Design review of an antibody Fv against a Verrucomicrobiota ASCH domain protein

A surface that mixes charges is hard to complement, because a side chain attracted to one patch may be repelled by the next. The site on this target, an ASCH domain-containing protein from Verrucomicrobiota, posed that problem. Acidic and basic residues shared its strands, loops and a stretch of helix with a tryptophan and several aliphatic side chains.

Target sequence: MKESNRMSFTSDRLVAQIIEGRKRASAEWIQKQGKVDEWDSALEVGSIYTVCDSHRIPRCTIRMTSIRLCQWDNIPEWLWRGETNNSAEEFRADHVQYFNDPGDGFEFIGYEFQLVNIINTDAETAGPANIASLGG

Starting Fv: VH: QVQLQESGPGLVKPSQTLSLTCSFSGFSLDDEDNGVGWIRQPSGKGLEWLAHIRYNDRKKYNPSLKSRLTISKDTSKNQVSLKITSVTAADTAVYFCARIDMDTRALDSWGQGTLVTVSS VL: DIQMTQSTSSLSASVGDRVTITCRASQSISKNLNWYQQKPGKAVKLLIYWASSLESGVPSRFSGSGSGTDYTLTISSLQQEDFATYFCQQSYKGTFTFGQGTKLEIK

Predicted starting complex, target first:
């Protein structure tokens, strides 16, 4: 049992999108002093994480395939496509509240991942605290 | 195909500044997939990472050498430069540059290396 | 500061042998571990990334394993062209540190 490999998303809708195979990317706000670096993420490329719902019940597992530093004024295509958006503008509209109305030059972490397994919730119980909670 | 080539002075006198240039082709530092690192190897010894610079101009330095190192890029020329100040005989080594794949975070393509000797 | 230790500096083996090279990190690096091959007069070659993923074009006789602090590179059936020095390297938190290297000599 890998208790330290648990994660969540800001809504159960995002978890459902992952399970449905539509969501393959996400974004995270790293709140720290100084400039953010992609190595500031607690997540690791190549690692498998258990995605939990808002009740902390495991729903699926994903493998991280990319962790990148992203800029608000230059949203990459892989990120807005993986967030099920149709454009960088749509991505920004969907995330402006999550990032608390960011300005140009705002930086955040973008993730790409692959669905590995869907978990039968009848076999699992609520686990320990998540190591990350992702937006978008 | 990715190619990298180091160029440097060959011979440098103690206390001078060593300047190295990595010229590369087959990738660009405008592309978020890429970074470039510098590694050195003294004769008969192991590999020592010096610094790297990424597509977004972020840099990291080997902490034991940080006060002496400066890395920079010229994206339009496909070049990365490294300067090492106040050199001594301990800085005699073969110097390599290599591409960092930002997805794997591995050094997936290396130059052949250039020998720099620090001697009076 | 993360130190990488390859406890064996030199290893002799025959063609066809199974060879294992070990690497230990001074703290957990969470599979941020790469393996490289260096031959005299040749560019250094990436073999394995993410502890166990085989780089494109690398023969399938090479494999990697490990987690936390302990990692291994395995050559399942040693070939004459595998005479080289092998380095592990960590990339955890953006610093890159190499092990001292293990020279593999063919008997």
């Amino acid at each position: 049992m890998k208790e330290s490999n648990r994660m969540s998303f800001t809504s159960d809708r995002l978890v459902a999108q992952i399970i449905e195979g539509r969501k393959r990317a996400s974004a995270e706000w790293i709140q720290k002093q100084g400039k953010v670096d992609e190595w500031d993420s607690a997540l690791e490329v190549g690692s498998i994480y258990t995605v939990c719902d808002s009740h902390r019940i495991p729903r699926c597992t994903i493998r991280m395939t990319s962790i990148r530093l992203c800029q608000w004024d230059n949203i990459p295509e892989w990120l807005w496509r993986g967030e099920t958006n149709n454009s960088a503008e749509e991505f920004r509209a969907d995330h402006v509240q999550y990032f608390n109305d960011p300005g140009d030059g705002f930086e955040f972490i973008g993730y790409e991942f692959q669905l590995v397994n869907i978990i039968n919730t009848d076999a699992e119980t609520a686990g320990p605290a998540n190591i990350a909670s992702l937006g978008g | 195909q990715v190619q990298l080539q180091e160029s440097g002075p060959g011979l440098v006198k103690p206390s001078q500044t060593l300047s190295l240039t990595c010229s590369f082709s087959g990738f660009s530092l405008d592309d978020e997939d890429n970074g470039v690192g510098w590694i050195r190897q003294p004769s008969g010894k192991g590999l020592e990472w010096l610094a790297h610079i990424r597509y977004n101009d972020r840099k990291k330095y080997n902490p034991s050498l940080k006060s002496r190192l400066t890395i920079s890029k010229d994206t339009s020329k496909n070049q990365v430069s490294l300067k090492i100040t106040s050199v001594t005989a301990a800085d005699t080594a073969v110097y390599f540059c290599a591409r960092i794949d930002m997805d794997t975070r591995a050094l997936d393509s290396w130059g052949q290396g250039t020998l720099v000797t620090v001697s009076s | 500061d993360i130190q990488m230790t390859q406890s064996t500096s030199s290893l002799s083996a025959s063609v066809g042998d199974r060879v294992t090279i070990t690497c230990r990190a001074s703290q957990s690096i969470s599979k941020n571990l790469n393996w490289y091959q260096q031959k005299p007069g040749k560019a250094v070659k990436l073999l394995i990334y993410w502890a166990s993923s085989l780089e494109s074009g690398v023969p399938s006789r090479f494999s990697g394993s490990g987690s936390g602090t302990d990692y291994t590179l395995t050559i399942s059936s040693l070939q004459q062209e595998d005479f080289a020095t092998y380095f592990c390297q960590q990339s955890y938190k953006g610093t890159f540190t190499f092990g001292q290297g293990t020279k593999l000599e063919i008997k």

Nothing was measured in a laboratory: every structure was computed, and every effect was judged from the predicted interface. Numbering runs sequentially along each chain rather than by an antibody scheme, and binder residues are marked heavy or light. Each step was applied to the baseline, the best design up to that point. The first baseline was the starting Fv, which could not be placed reliably on the target.

Step 1. Modeling suggested that, upon heavy R54L, the binder lost affinity for the target. The swap replaced a long, positive side chain in CDR-H2 with a shorter hydrophobic one that could form neither salt bridges nor hydrogen bonds. Neither version had a dependable pose, so no particular contact explained the loss. Heavy Arg54 stayed.

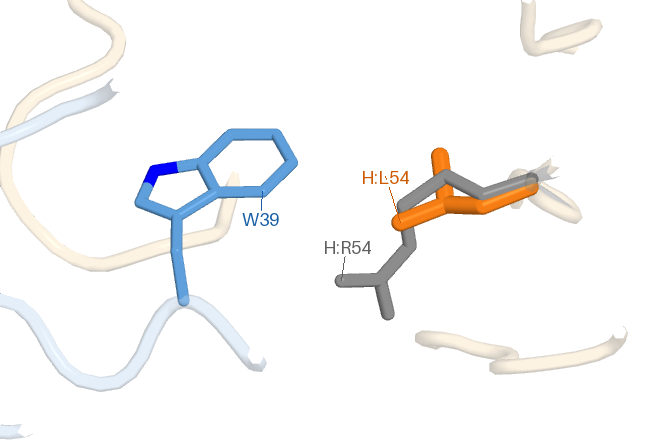
Heavy R54L is shown near target Trp39 with the old binder laid onto the new pose, the old side chain in gray, the new one in orange and the target in blue. These views use one predicted model apiece and draw its polar contacts as dashes; the text goes by what most predictions agree on, which may be fewer bonds.

Step 2. Computed scoring of light G94D placed it below the baseline. Aspartate added a negative charge to CDR-L3 and removed the backbone freedom of glycine. Either could have mattered, but the binding geometry was uncertain before and after, and the swap was dropped.

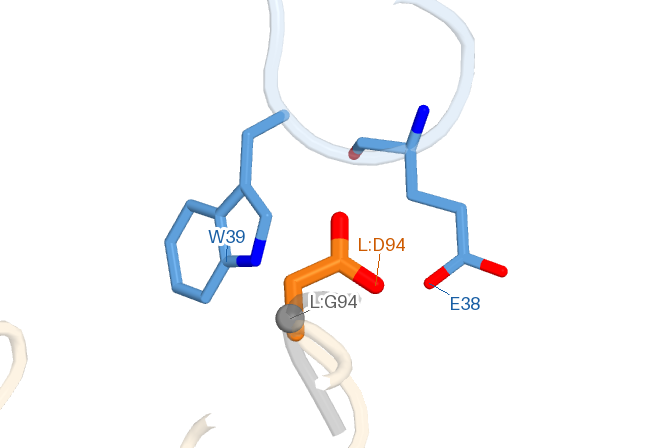
Light G94D is shown with target Glu38 and Trp39, the old binder laid onto the new pose.

Step 3. Heavy R54D/light K93V, when compared with the baseline, produced looser predicted binding. One swap reversed a positive charge in CDR-H2, and the other replaced one in CDR-L3 with a small branched hydrocarbon. Both replacements of heavy Arg54 had now fared worse, hinting that arginine was useful there, although the second swap and the lack of a trustworthy pose left the cause open. Neither was kept.

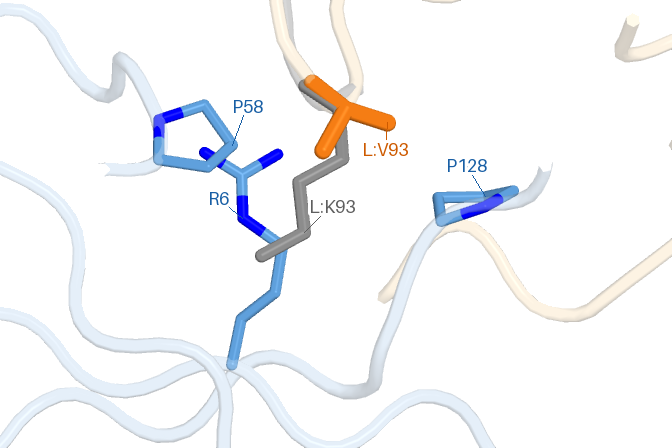
Light K93V is shown with target Arg6, Pro58 and Pro128, the old binder laid onto the new pose.

Step 4. In the model, the heavy M102Y/light F96Y variant seemed to bind less strongly than the baseline. A flexible methionine in CDR-H3 became a rigid aromatic residue, and a ring in CDR-L3 gained a hydroxyl. There were no reliable contacts to show whether bulk or polarity was responsible, and both swaps were set aside.

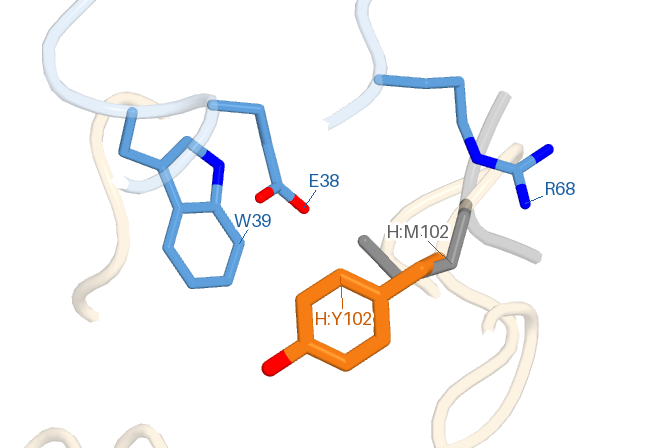
Heavy M102Y is shown with target Glu38, Trp39 and Arg68.

Step 5. Predicted affinity after heavy R58K/heavy M102Y was reduced. Lysine preserved the charge in CDR-H2 but gave up arginine's flat, hydrogen-bonding guanidinium group. Tyrosine at heavy 102 had now appeared in two weaker variants, though never alone, and the pose was still unresolved. The starting Fv remained the baseline.

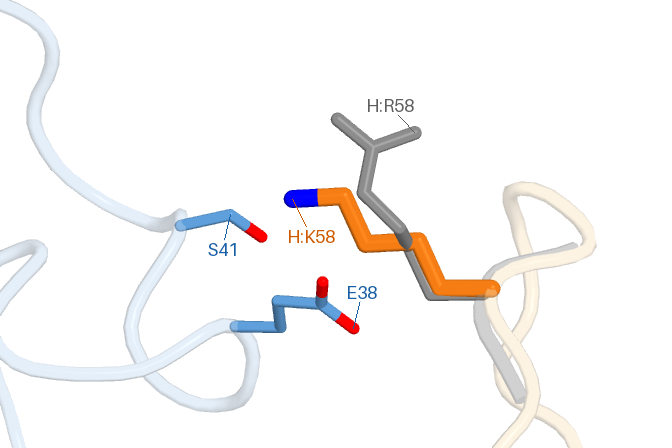
Heavy R58K is shown with target Glu38 and Ser41, the old binder laid onto the new pose.

Step 6. Modeled engagement of the target by the heavy D33E/light K93W variant waned. The pair lengthened an acidic side chain in CDR-H1 and exchanged a flexible amine in CDR-L3 for a bulky indole. With neither design convincingly positioned, the decline had no structural explanation, and the pair was discarded.

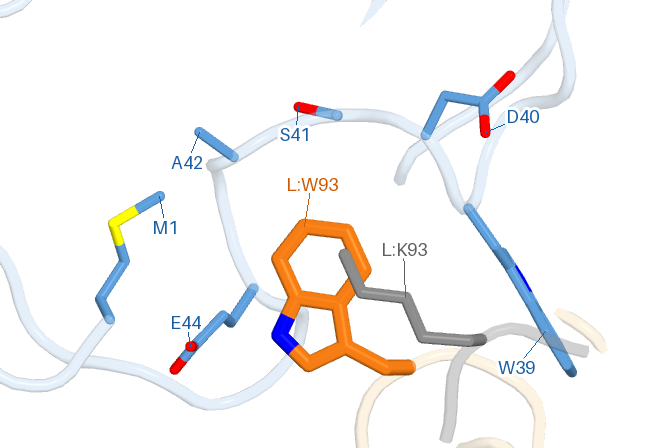
Light K93W is shown with target Met1, Trp39, Asp40, Ser41, Ala42 and Glu44.

Step 7. Modeling suggested that, upon heavy E32D, the binder gained affinity, and a credible pose emerged. Heavy Asp32 in CDR-H1 lay against Arg68, on a target strand, and formed a backbone hydrogen bond with it. The swap kept the charge and removed one methylene, so the benefit probably came from geometry, with the shorter side chain letting the loop settle beside the arginine. This variant became the baseline.

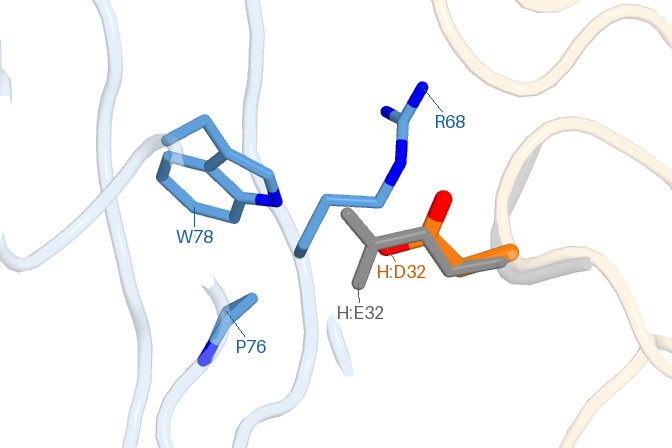
Heavy E32D is shown with target Arg68, Pro76 and Trp78.

Step 8. Computed scoring of light K93E placed it far below the baseline. Light Lys93 in CDR-L3 had made a hydrogen bond to the backbone of target Ser41, and with glutamate the complex was no longer well defined. A carboxylate cannot replace lysine as a donor, and it may also have been repelled by this acidic stretch of the target. Lysine was retained.

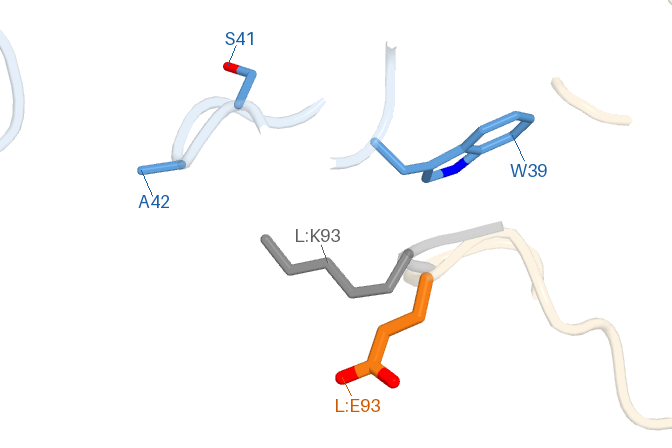
Light K93E is laid onto the earlier pose beside target Trp39, Ser41 and Ala42.

Step 9. Heavy R105F, when compared with the baseline, produced much looser predicted binding. Heavy Arg105 in CDR-H3 had rested against target Trp39, whereas the phenylalanine variant had no dependable placement. An aromatic ring might seem a natural partner for tryptophan, but arginine offers a flat face together with reach, hydrogen-bond donors and a charge suited to the neighboring target Glu38. Some of those properties probably mattered, and arginine stayed.

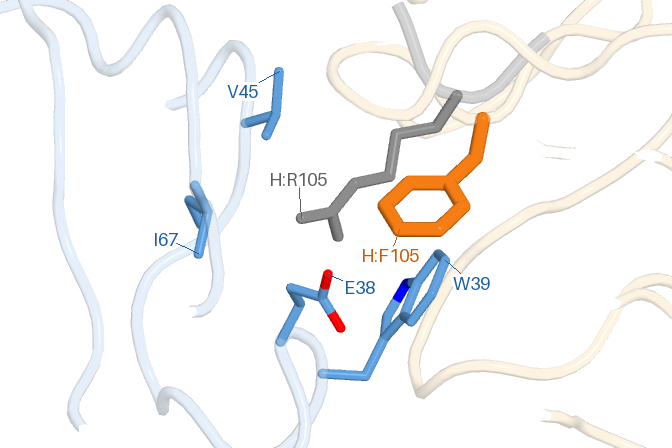
Heavy R105F is laid onto the earlier pose beside target Glu38, Trp39, Val45 and Ile67.

Step 10. The heavy D33S/heavy R105K variant seemed, by prediction, to bind less strongly than the baseline. Heavy Asp33 had formed a salt bridge with target Arg68 while heavy Arg105 lay on target Trp39, and the variant's pose was too uncertain to follow either contact. Lysine's charge may have been an incomplete substitute for a guanidinium group, but the two swaps could not be separated. The pair was not carried forward.

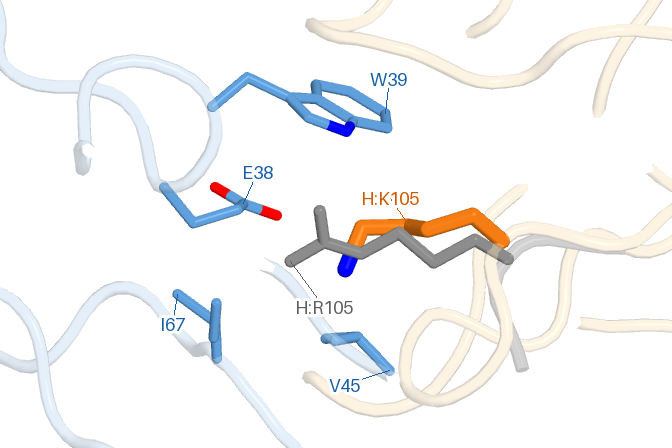
Heavy R105K is shown with target Glu38, Trp39, Val45 and Ile67.

Step 11. Expected affinity after heavy D32S/heavy M102S was reduced. Both original residues had made backbone hydrogen bonds with target Arg68, with heavy Asp32 also leaning on that arginine and heavy Met102 on target Trp39. Serine could in principle preserve backbone bonds, so lost side-chain packing was a plausible cause, though no reliable pose remained to confirm it. The baseline stood.

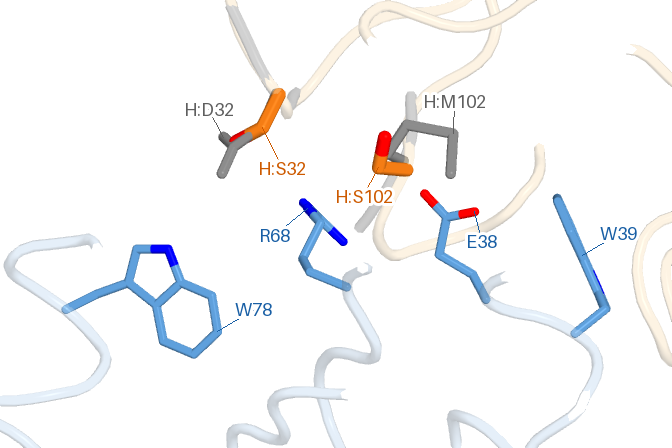
Heavy D32S/heavy M102S is laid onto the earlier pose beside target Glu38, Trp39, Arg68 and Trp78.

Step 12. Modeled engagement by the heavy N56W/light F96Y variant waned sharply. Heavy Asn56 in CDR-H2 had formed a hydrogen bond with target Glu38, and light Phe96 had only grazed target Trp39. The variant could not be positioned with confidence. A large indole may have crowded a polar contact, or the added hydroxyl may have fitted poorly, and neither swap was kept.

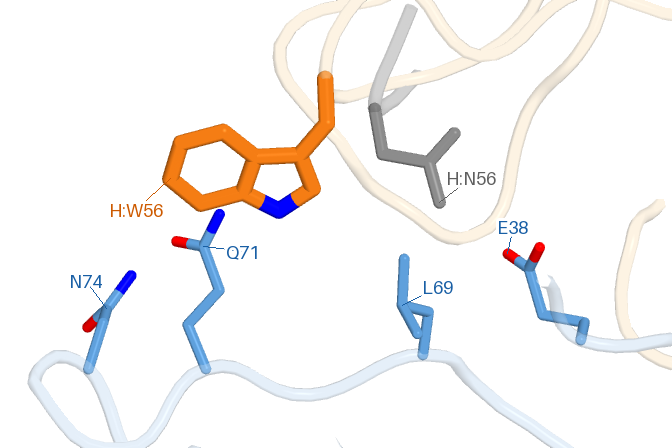
Heavy N56W is laid onto the earlier pose beside target Glu38, Leu69, Gln71 and Asn74.

Step 13. Modeling suggested that, upon heavy R105F/light K93Y, the binder lost a great deal of affinity. Aromatic rings replaced the arginine lying on target Trp39 and the lysine bonded to the backbone of target Ser41, and the pose again became uncertain. Heavy R105F had caused a large loss alone, so the result said little about tyrosine at light 93. Both basic residues stayed.

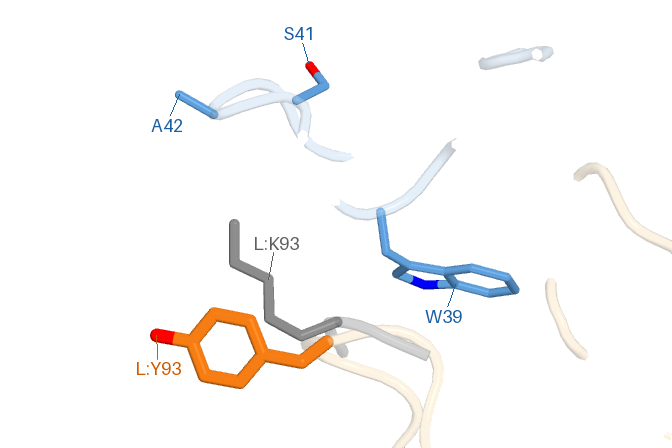
Light K93Y is laid onto the earlier pose beside target Trp39, Ser41 and Ala42.

Step 14. Computed scoring of heavy D33S/light S91G placed it above the baseline. Heavy Ser33 only brushed target Arg68, where aspartate had formed a salt bridge, but the adjacent heavy Asp32 now made a salt bridge to that arginine. In CDR-L3, light Gly91 kept the backbone hydrogen bond that serine had made with target Trp39. The acid at heavy 33 thus appeared dispensable, and glycine may have eased the loop's fit, but the contacts did not reveal which swap helped. Both entered the baseline.

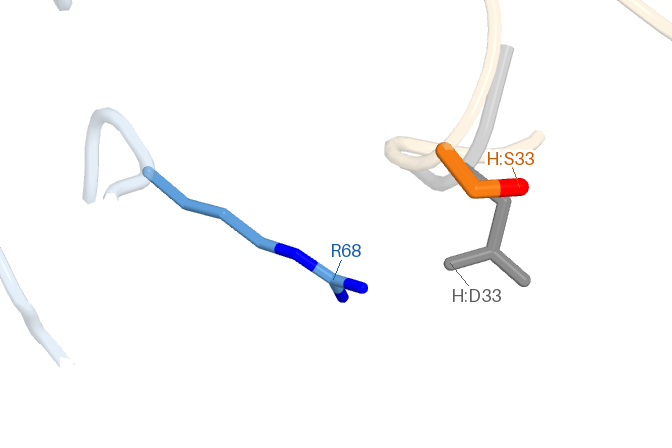
Heavy D33S is shown with target Arg68.

Step 15. Heavy D32N/light S52D, when compared with the baseline, produced much tighter predicted binding. Heavy Asn32 gave up the salt bridge to target Arg68 and held it through backbone and side-chain hydrogen bonds instead. In CDR-L2, where light Ser52 had made no consistent contact, aspartate formed a salt bridge with target Arg63. Elsewhere, heavy Arg105 gained packing against target Glu38 and a hydrogen bond to its backbone, and light Ser30 came to rest on target Glu44. Securing both target arginines plausibly explained the gain, although neither swap was tested alone. Both were carried forward.

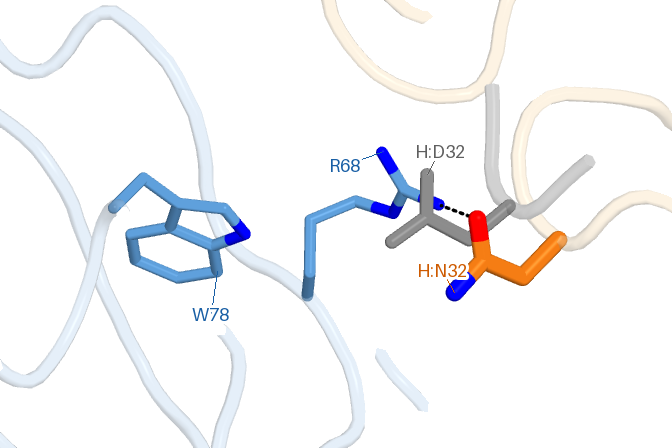
Heavy D32N is shown with target Arg68 and Trp78.

Step 16. In the model, the light K31Y variant seemed to bind more strongly than the baseline. Light Lys31 in CDR-L1 had held a positive charge close to target Arg63, whereas tyrosine lay against target Ser47 and Ile48. The swap probably relieved repulsion while adding packing. Next to it, light Ser30 left target Glu44 and formed hydrogen bonds with target Asn5 and Ser47, while heavy Asn56 lost its hydrogen bond to target Glu38. The swap was kept.

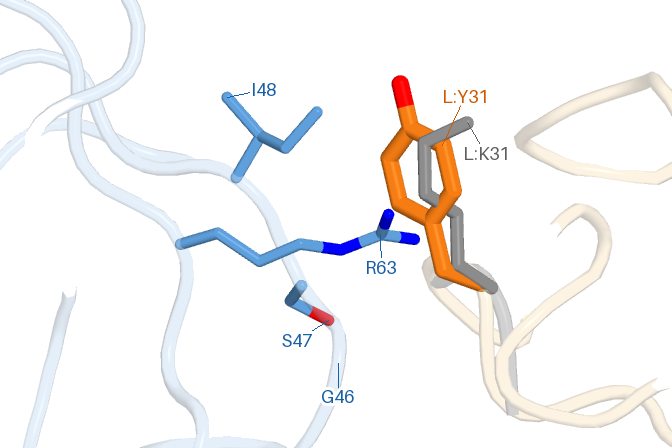
Light K31Y is shown with target Gly46, Ser47, Ile48 and Arg63.

The best design overall came from step 16. It combined heavy E32N/D33S with light K31Y/S52D/S91G, had a confidently predicted interface and ranked far above the starting Fv.

Final Fv: VH: QVQLQESGPGLVKPSQTLSLTCSFSGFSLDDNSNGVGWIRQPSGKGLEWLAHIRYNDRKKYNPSLKSRLTISKDTSKNQVSLKITSVTAADTAVYFCARIDMDTRALDSWGQGTLVTVSS VL: DIQMTQSTSSLSASVGDRVTITCRASQSISYNLNWYQQKPGKAVKLLIYWADSLESGVPSRFSGSGSGTDYTLTISSLQQEDFATYFCQQGYKGTFTFGQGTKLEIK

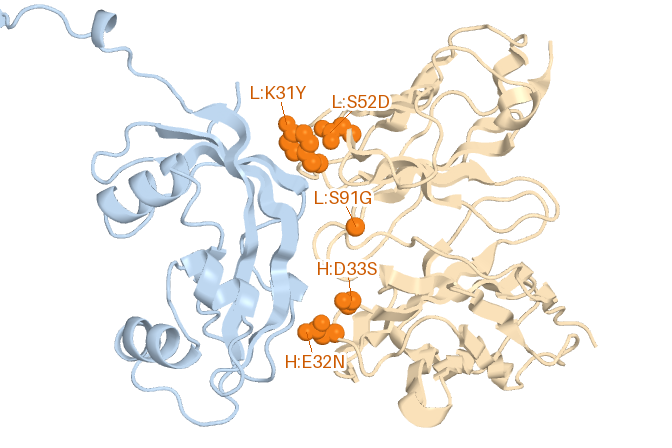
The whole final complex is shown with the target in pale blue, the binder in pale orange and the side chains that differ from the start as orange spheres.

Around target Asp37, Glu38 and Trp39, the predictions favored side chains that combined positive charge with packing surface. In the final model, heavy Arg54 formed salt bridges with both acids and lay against the tryptophan. Heavy Arg105 covered target Glu38, Trp39 and Val45 and bonded to the backbone of target Ile67. Heavy His52, Lys60 and Met102 added packing around the tryptophan, and heavy Tyr55 made a hydrogen bond to target Glu38. Light Lys93 supplied a donor for the backbone of target Ser41, and heavy Arg58 paired with target Glu107 despite lying close to target Lys35.

At the target's arginines, the predictions favored acidic or neutral partners. Target Arg68 took hydrogen bonds from heavy Asn32 and a salt bridge from heavy Asp103, with no acid needed at heavy 33. Target Arg63 was met by light Asp52 and Trp50, with an uncharged aromatic at light 31 covering the nearby target Ser47 and Ile48.

The clearest things to avoid were phenylalanine at heavy 105 and glutamate at light 93. Single swaps also argued against leucine at heavy 54, aspartate at light 94, glutamate at heavy 32 and lysine at light 31. Replacements at heavy 56, 58 and 102 and at light 96 lost only in pairs, so those warnings were less certain. Overall, the predictions favored matching charge patch by patch while keeping target Trp39 closely surrounded.